Engineer: A tryptophan in a loop is the landmark of this site on a class I SAM-dependent methyltransferase, and a minibinder of 92 residues is modelled against it.

The target is: MTLGTVLYTLCRKVKPDVVIETGVASGVSSSYILCGLHENNNGVLYSIDLSWREGQSGWLVPDYLRYRWQLIMGRSSDKLPPLLGGLKTIDIFLHDSEHTYQNMLFEYQAAWTHLRPGGLLLSHNIDTNNAFPDFCESVGLKGHVLDNLGGLLKN

The starting binder is: MVRDYSFEGIDEVDEDDFDEENAAEQIGELVLVGIKNLHKMSPEIWEEFKAVVRKYTDESGEFTTDPEEKRELIRELVRVLKRAYRDLKRRQ

Analyst: That tryptophan is the target's W59, which shares its loop with L60 and P62. Nearby helices contribute V28, Y32, D63, Y64 and R66. All structures and binding effects here come from computation, and none is measured in a laboratory.

Engineer: Each variant makes swaps in the parent, the best binder so far. What do I35W and F63G do?

Analyst: They are predicted to destabilize the complex severely. In the parent, I35 on helix 1 nestles among the target's V28, S31, Y32, L60 and P62, while the binder's loop residue F63 rests against target P62, D63 and R66. Tryptophan may crowd the first site, and glycine removes a side chain from the second. The variant has no reliable placement, so its contacts are unknown.

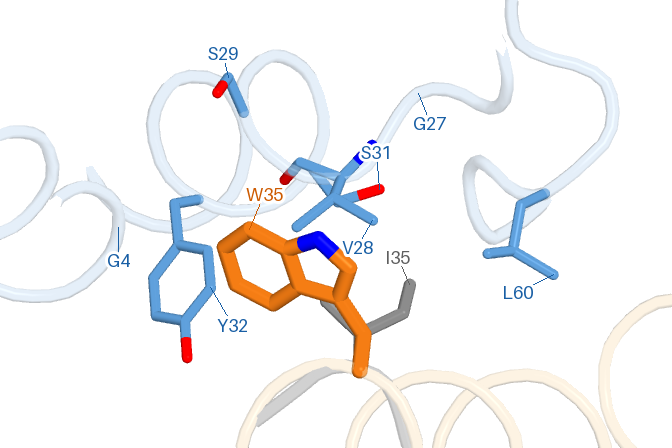
I35W overlaid on the parent's pose near target V28, Y32 and L60, with the old side chain gray, the new one orange and target residues blue. These views use one predicted model apiece and draw its polar contacts as dashes; only those that persist from model to model count as bonds in the text.

Engineer: What about G28R with R54A?

Analyst: This pair is also predicted to destabilize it greatly, leaving the binding mode uncertain. Binder G28 on helix 1 grazes target P62 and Y64, where arginine may lack room. Alanine at 54 on helix 2 is probably too short to lie against the target's W59 as arginine does.

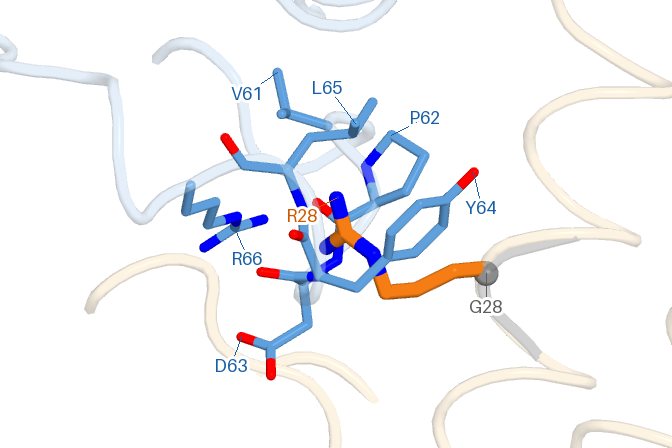
G28R overlaid on the parent's pose beside target P62, D63 and Y64.

Engineer: And K36L with H39F?

Analyst: A large destabilization is predicted. On helix 1, K36 leans on the target's Y32 and shares a backbone hydrogen bond with it, while H39 brushes target T2. Both swaps trade polar groups for hydrophobic ones, perhaps a poor fit here, but no clear binding mode emerges to test that.

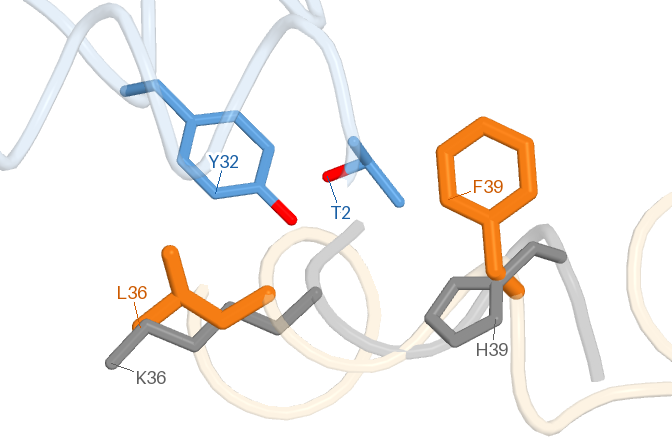
K36L and H39F with target T2 and Y32.

Engineer: How do D11E and E68D fare?

Analyst: Predicted stability is essentially unchanged, and the parent stays. Neither the binder's loop position 11 nor position 68 on helix 3 steadily contacts the target, before or after, and both keep their charge.

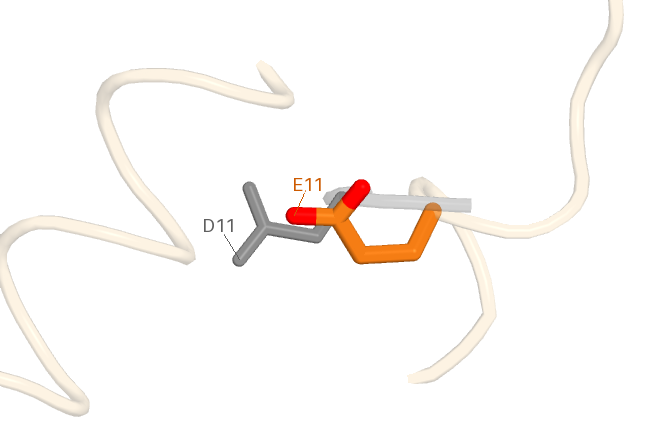
D11E, with no target residue near enough to draw.

Engineer: What happens with I35L and E62D?

Analyst: They are predicted to destabilize the complex sharply, and the binder finds no convincing placement. Leucine branches differently from isoleucine, which could spoil the fit among target V28, Y32 and L60. The binder's loop residue E62 sits near the like-charged target D63, and aspartate keeps that charge. Either swap could be responsible.

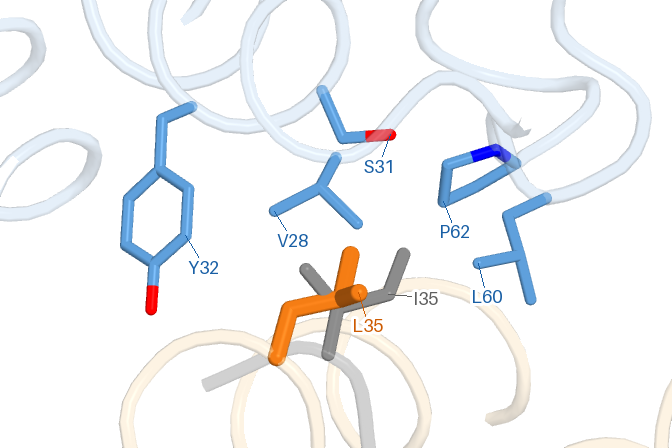
I35L among target V28, S31, Y32, L60 and P62.

Engineer: Take G28E with E29Q.

Analyst: The prediction is a strongly destabilized complex with no trustworthy arrangement. Binder E29 on helix 1 lies against the target's Y64 and hydrogen-bonds to it, and neutral glutamine may be a weaker acceptor. Glutamate at 28 also adds bulk and charge close to target P62.

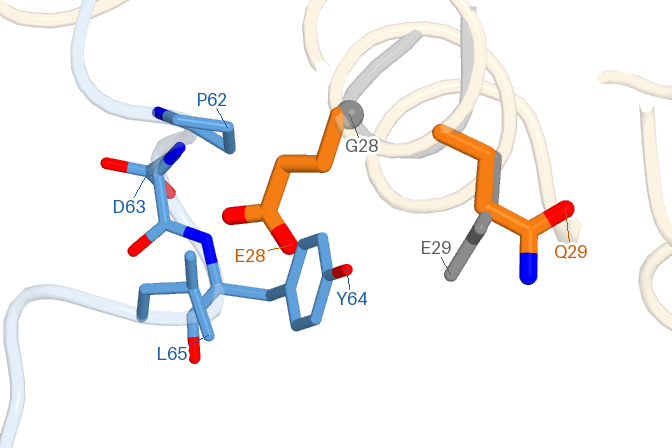
G28E and E29Q overlaid on the parent's pose near target P62, D63 and Y64.

Engineer: What comes of V31R and H39S?

Analyst: Together they are predicted to destabilize it heavily. V31 on helix 1 meets the target's nonpolar L60 and P62, plausibly a costly place to bury arginine's charge. Serine may lose the light touch of H39 on target T2. The variant's position is too uncertain to confirm either idea.

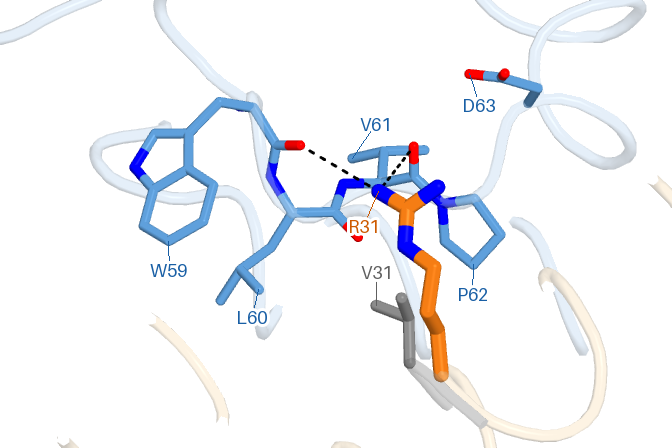
V31R beside target W59, L60 and P62.

Engineer: And E29S with K50F?

Analyst: Again the predicted destabilization is large, with no dependable placement. Serine may fall short of target Y64. Binder K50 on helix 2 lies against target W59, and a rigid phenyl ring may not follow that surface as a flexible lysine can.

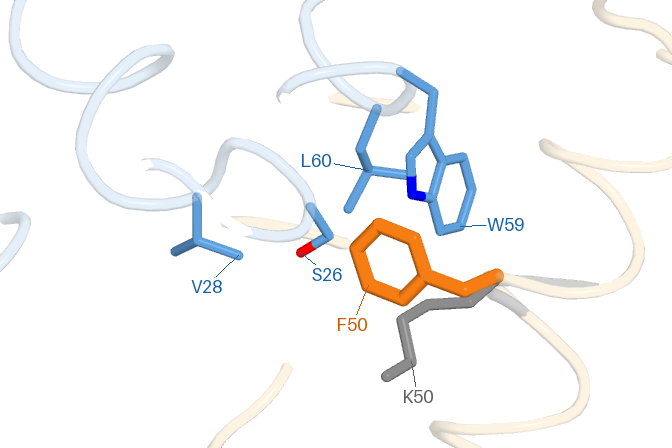
K50F overlaid on the parent's pose near target V28, W59 and L60.

Engineer: How about V53Y and R54M?

Analyst: They are predicted to destabilize the complex drastically, leaving its geometry unresolved. On helix 2, V53 fits against target W59 and L60, where tyrosine may be too big. Methionine keeps a long chain at 54 but drops the positive charge, which can interact favorably with an aromatic ring like that of target W59.

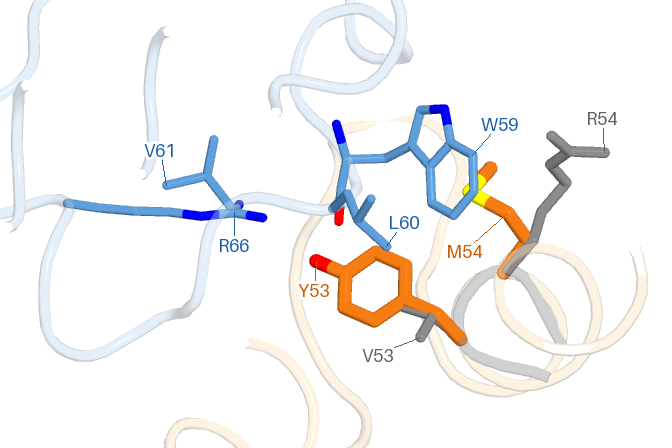
V53Y and R54M overlaid on the parent's pose near target W59 and L60.

Engineer: What of H39R with E62D?

Analyst: The complex is predicted to be far less stable, with no settled binding mode. Arginine lengthens the side chain near target T2, and aspartate retains the negative charge near target D63. E62D is now common to two large losses, but its partner swaps prevent a verdict on it.

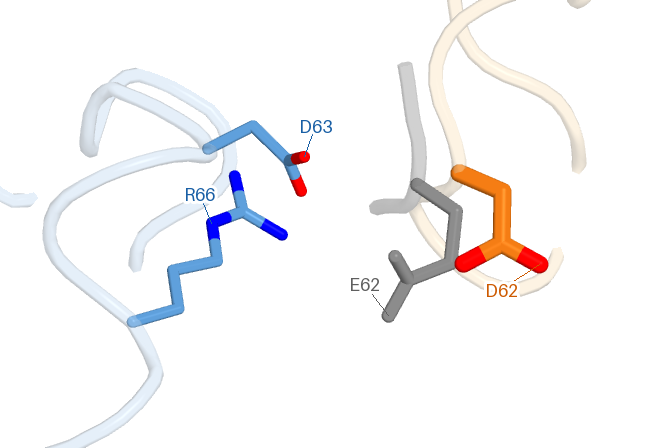
E62D overlaid on the parent's pose with target D63 and R66.

Engineer: Consider V53I and E59R.

Analyst: These are predicted to destabilize it severely, and the placement is unreliable. Isoleucine adds just one carbon against target W59 and L60. The binder's loop residue E59, whose charge is reversed, only skims target E54, G55 and Q56. Those contacts don't readily explain so large a loss.

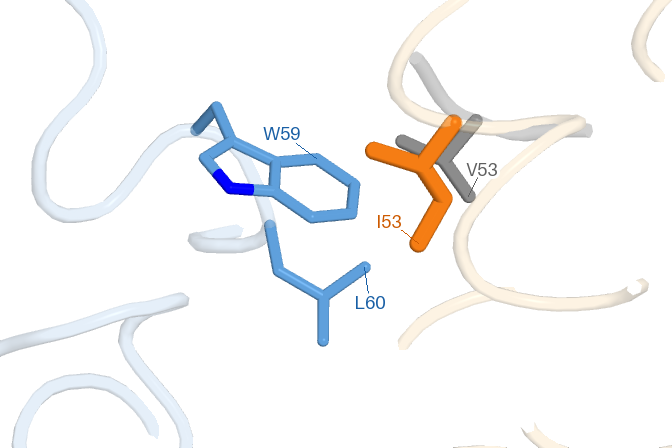
V53I overlaid on the parent's pose against target W59 and L60.

Engineer: What do E29K and L38F give?

Analyst: They are predicted to destabilize the complex, though less drastically. Lysine still lies against target Y64 but loses the hydrogen bond. On helix 1, L38 sits firmly against target V28, whereas phenylalanine only grazes it. Both losses may contribute, and the starting binder remains the parent.

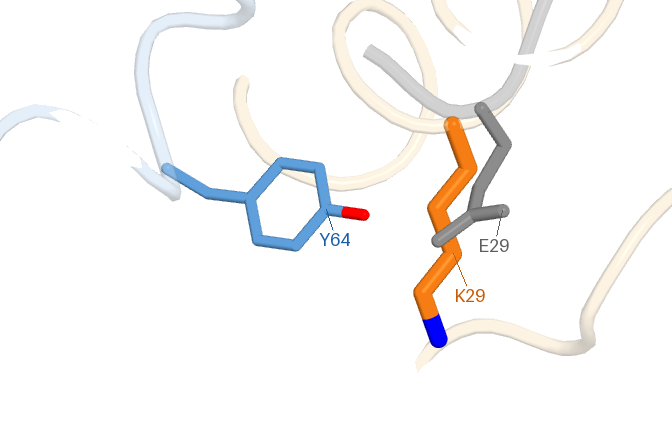
E29K next to target Y64.

Engineer: And E29D with E62R?

Analyst: This variant is predicted to stabilize the complex and becomes the parent. Aspartate keeps the hydrogen bond to target Y64. Arginine removes the like-charge pairing with target D63 and only brushes target R66. Elsewhere, binder E25 gains packing against target Y64, and binder L32 against target C35. Relieved repulsion is a plausible cause, though neither swap is isolated.

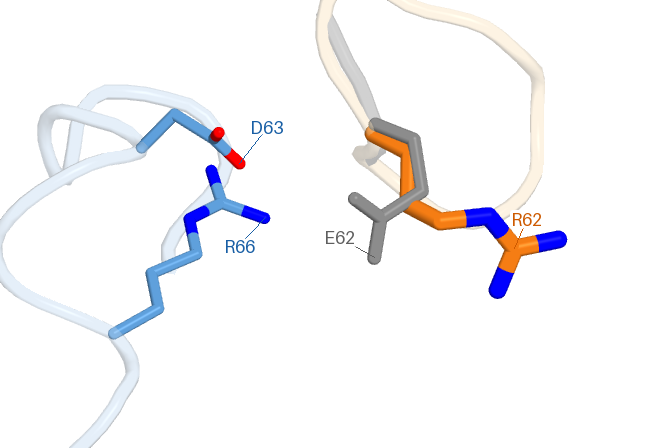
E62R near target D63 and R66.

Engineer: On that parent, what do L32R and I35Y do?

Analyst: A major destabilization is predicted, with no credible placement. On helix 1, L32 contacts target C35, P62, Y64 and L65, and I35 contacts target V28, Y32 and L60. A charge and a bulky polar ring probably suit this largely hydrophobic patch poorly.

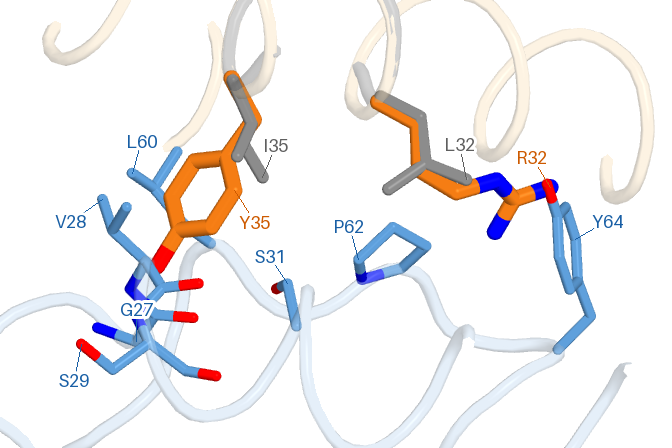
I35Y and L32R overlaid on the parent's pose near target V28, L60, P62 and Y64.

Engineer: How do A24M and F63E turn out?

Analyst: They are predicted to destabilize the complex greatly, and its arrangement becomes uncertain. A24 on helix 1 just reaches target Y64, so methionine might crowd it. Binder F63 now rests on target V61 and P62, and glutamate would bring charge to that nonpolar surface, near the acidic target D63.

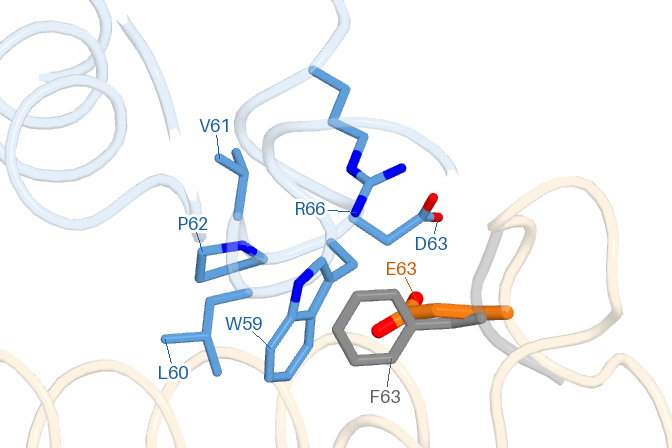
F63E overlaid on the parent's pose near target V61, P62 and D63.

Engineer: What about K36E and F49I?

Analyst: The pair is predicted to destabilize it sharply, with no well-defined binding mode. Glutamate shortens the side chain lying on target Y32 and reverses its charge, which may suit the ring less well. Isoleucine may also lose the faint contact that F49 on helix 2 makes with target L60.

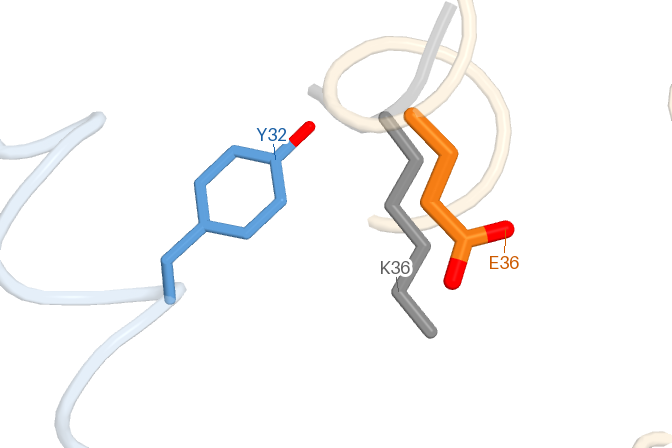
K36E overlaid on the parent's pose beside target Y32.

Engineer: And E25R with F63I?

Analyst: They are predicted to stabilize the complex, so this variant becomes the parent. Position 25 on helix 1 still lies against target Y64, where arginine could add a cation–π attraction. Isoleucine gives up the packing on target V61 and P62 and merely grazes target D63, so an aromatic ring at binder position 63 seems dispensable. The contacts alone don't explain the gain.

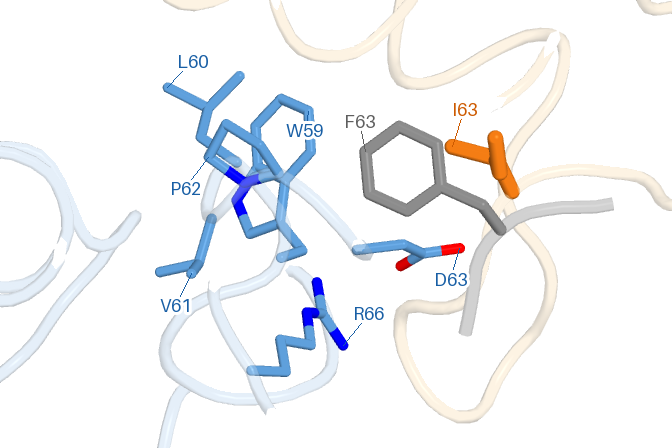
F63I near target V61, P62 and D63.

Engineer: What follows from S60P and G61Q?

Analyst: They are predicted to destabilize the complex, and the parent stays. In the binder's loop, proline loses serine's slight contact with target Q56. Glutamine loses the backbone hydrogen bond of G61 to target R66 and only skims target G55, Q56, W59 and R66. Both swaps restrict the backbone, which may disturb the loop's shape.

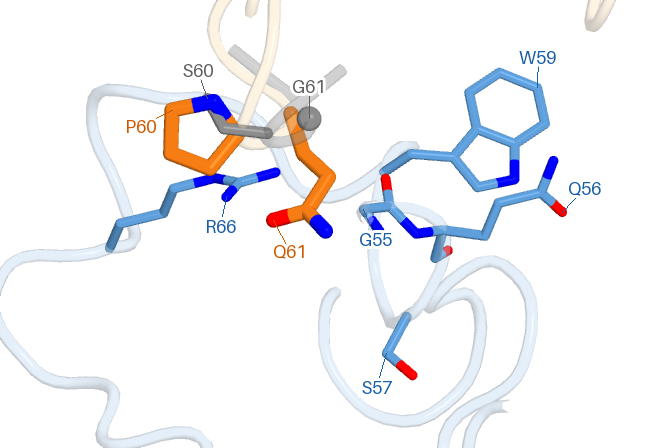
G61Q and S60P near target G55, Q56, W59 and R66.

Engineer: Which design comes out best overall?

Analyst: The one carrying E25R, E29D, E62R and F63I. It is predicted to form a far more stable complex than the start, with a confidently modelled interface.

Its sequence is: MVRDYSFEGIDEVDEDDFDEENAARQIGDLVLVGIKNLHKMSPEIWEEFKAVVRKYTDESGRITTDPEEKRELIRELVRVLKRAYRDLKRRQ

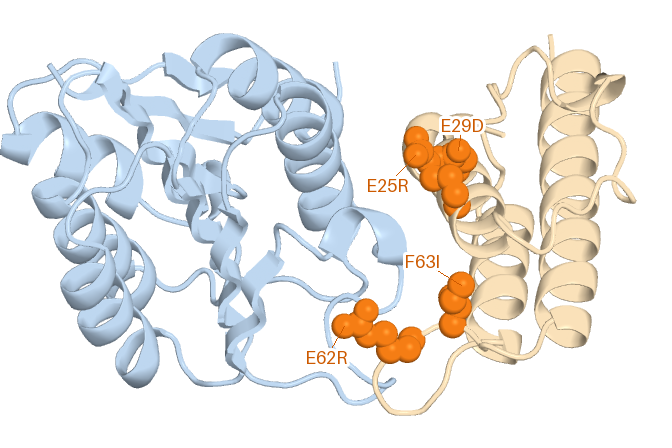
The final complex, with the target pale blue, the binder pale orange and side chains that differ from the start as orange spheres.

Engineer: So what does this target want from a binder?

Analyst: The predictions favor aliphatic side chains on binder helix 1: V31 and L32 against target P62, and I35 and L38 against target V28. Target Y64 is served by a hydrogen-bonding carboxylate at binder position 29 and by binder R25, and target Y32 by binder K36. On helix 2, compact V53 and the long, positive K50 and R54 cover target W59, while binder W46 meets target L60. In the binder's loop, the predictions favor glycine at 61, with its backbone bond to target R66, and a non-acidic residue at 62, although arginine there sits close to that like-charged R66.

They disfavor added bulk or charge in the hydrophobic contacts, reshaping binder I35 or V53, losing the hydrogen bond to target Y64, and stiffening the binder's loop. Because every swap comes paired with another, these preferences remain inferences.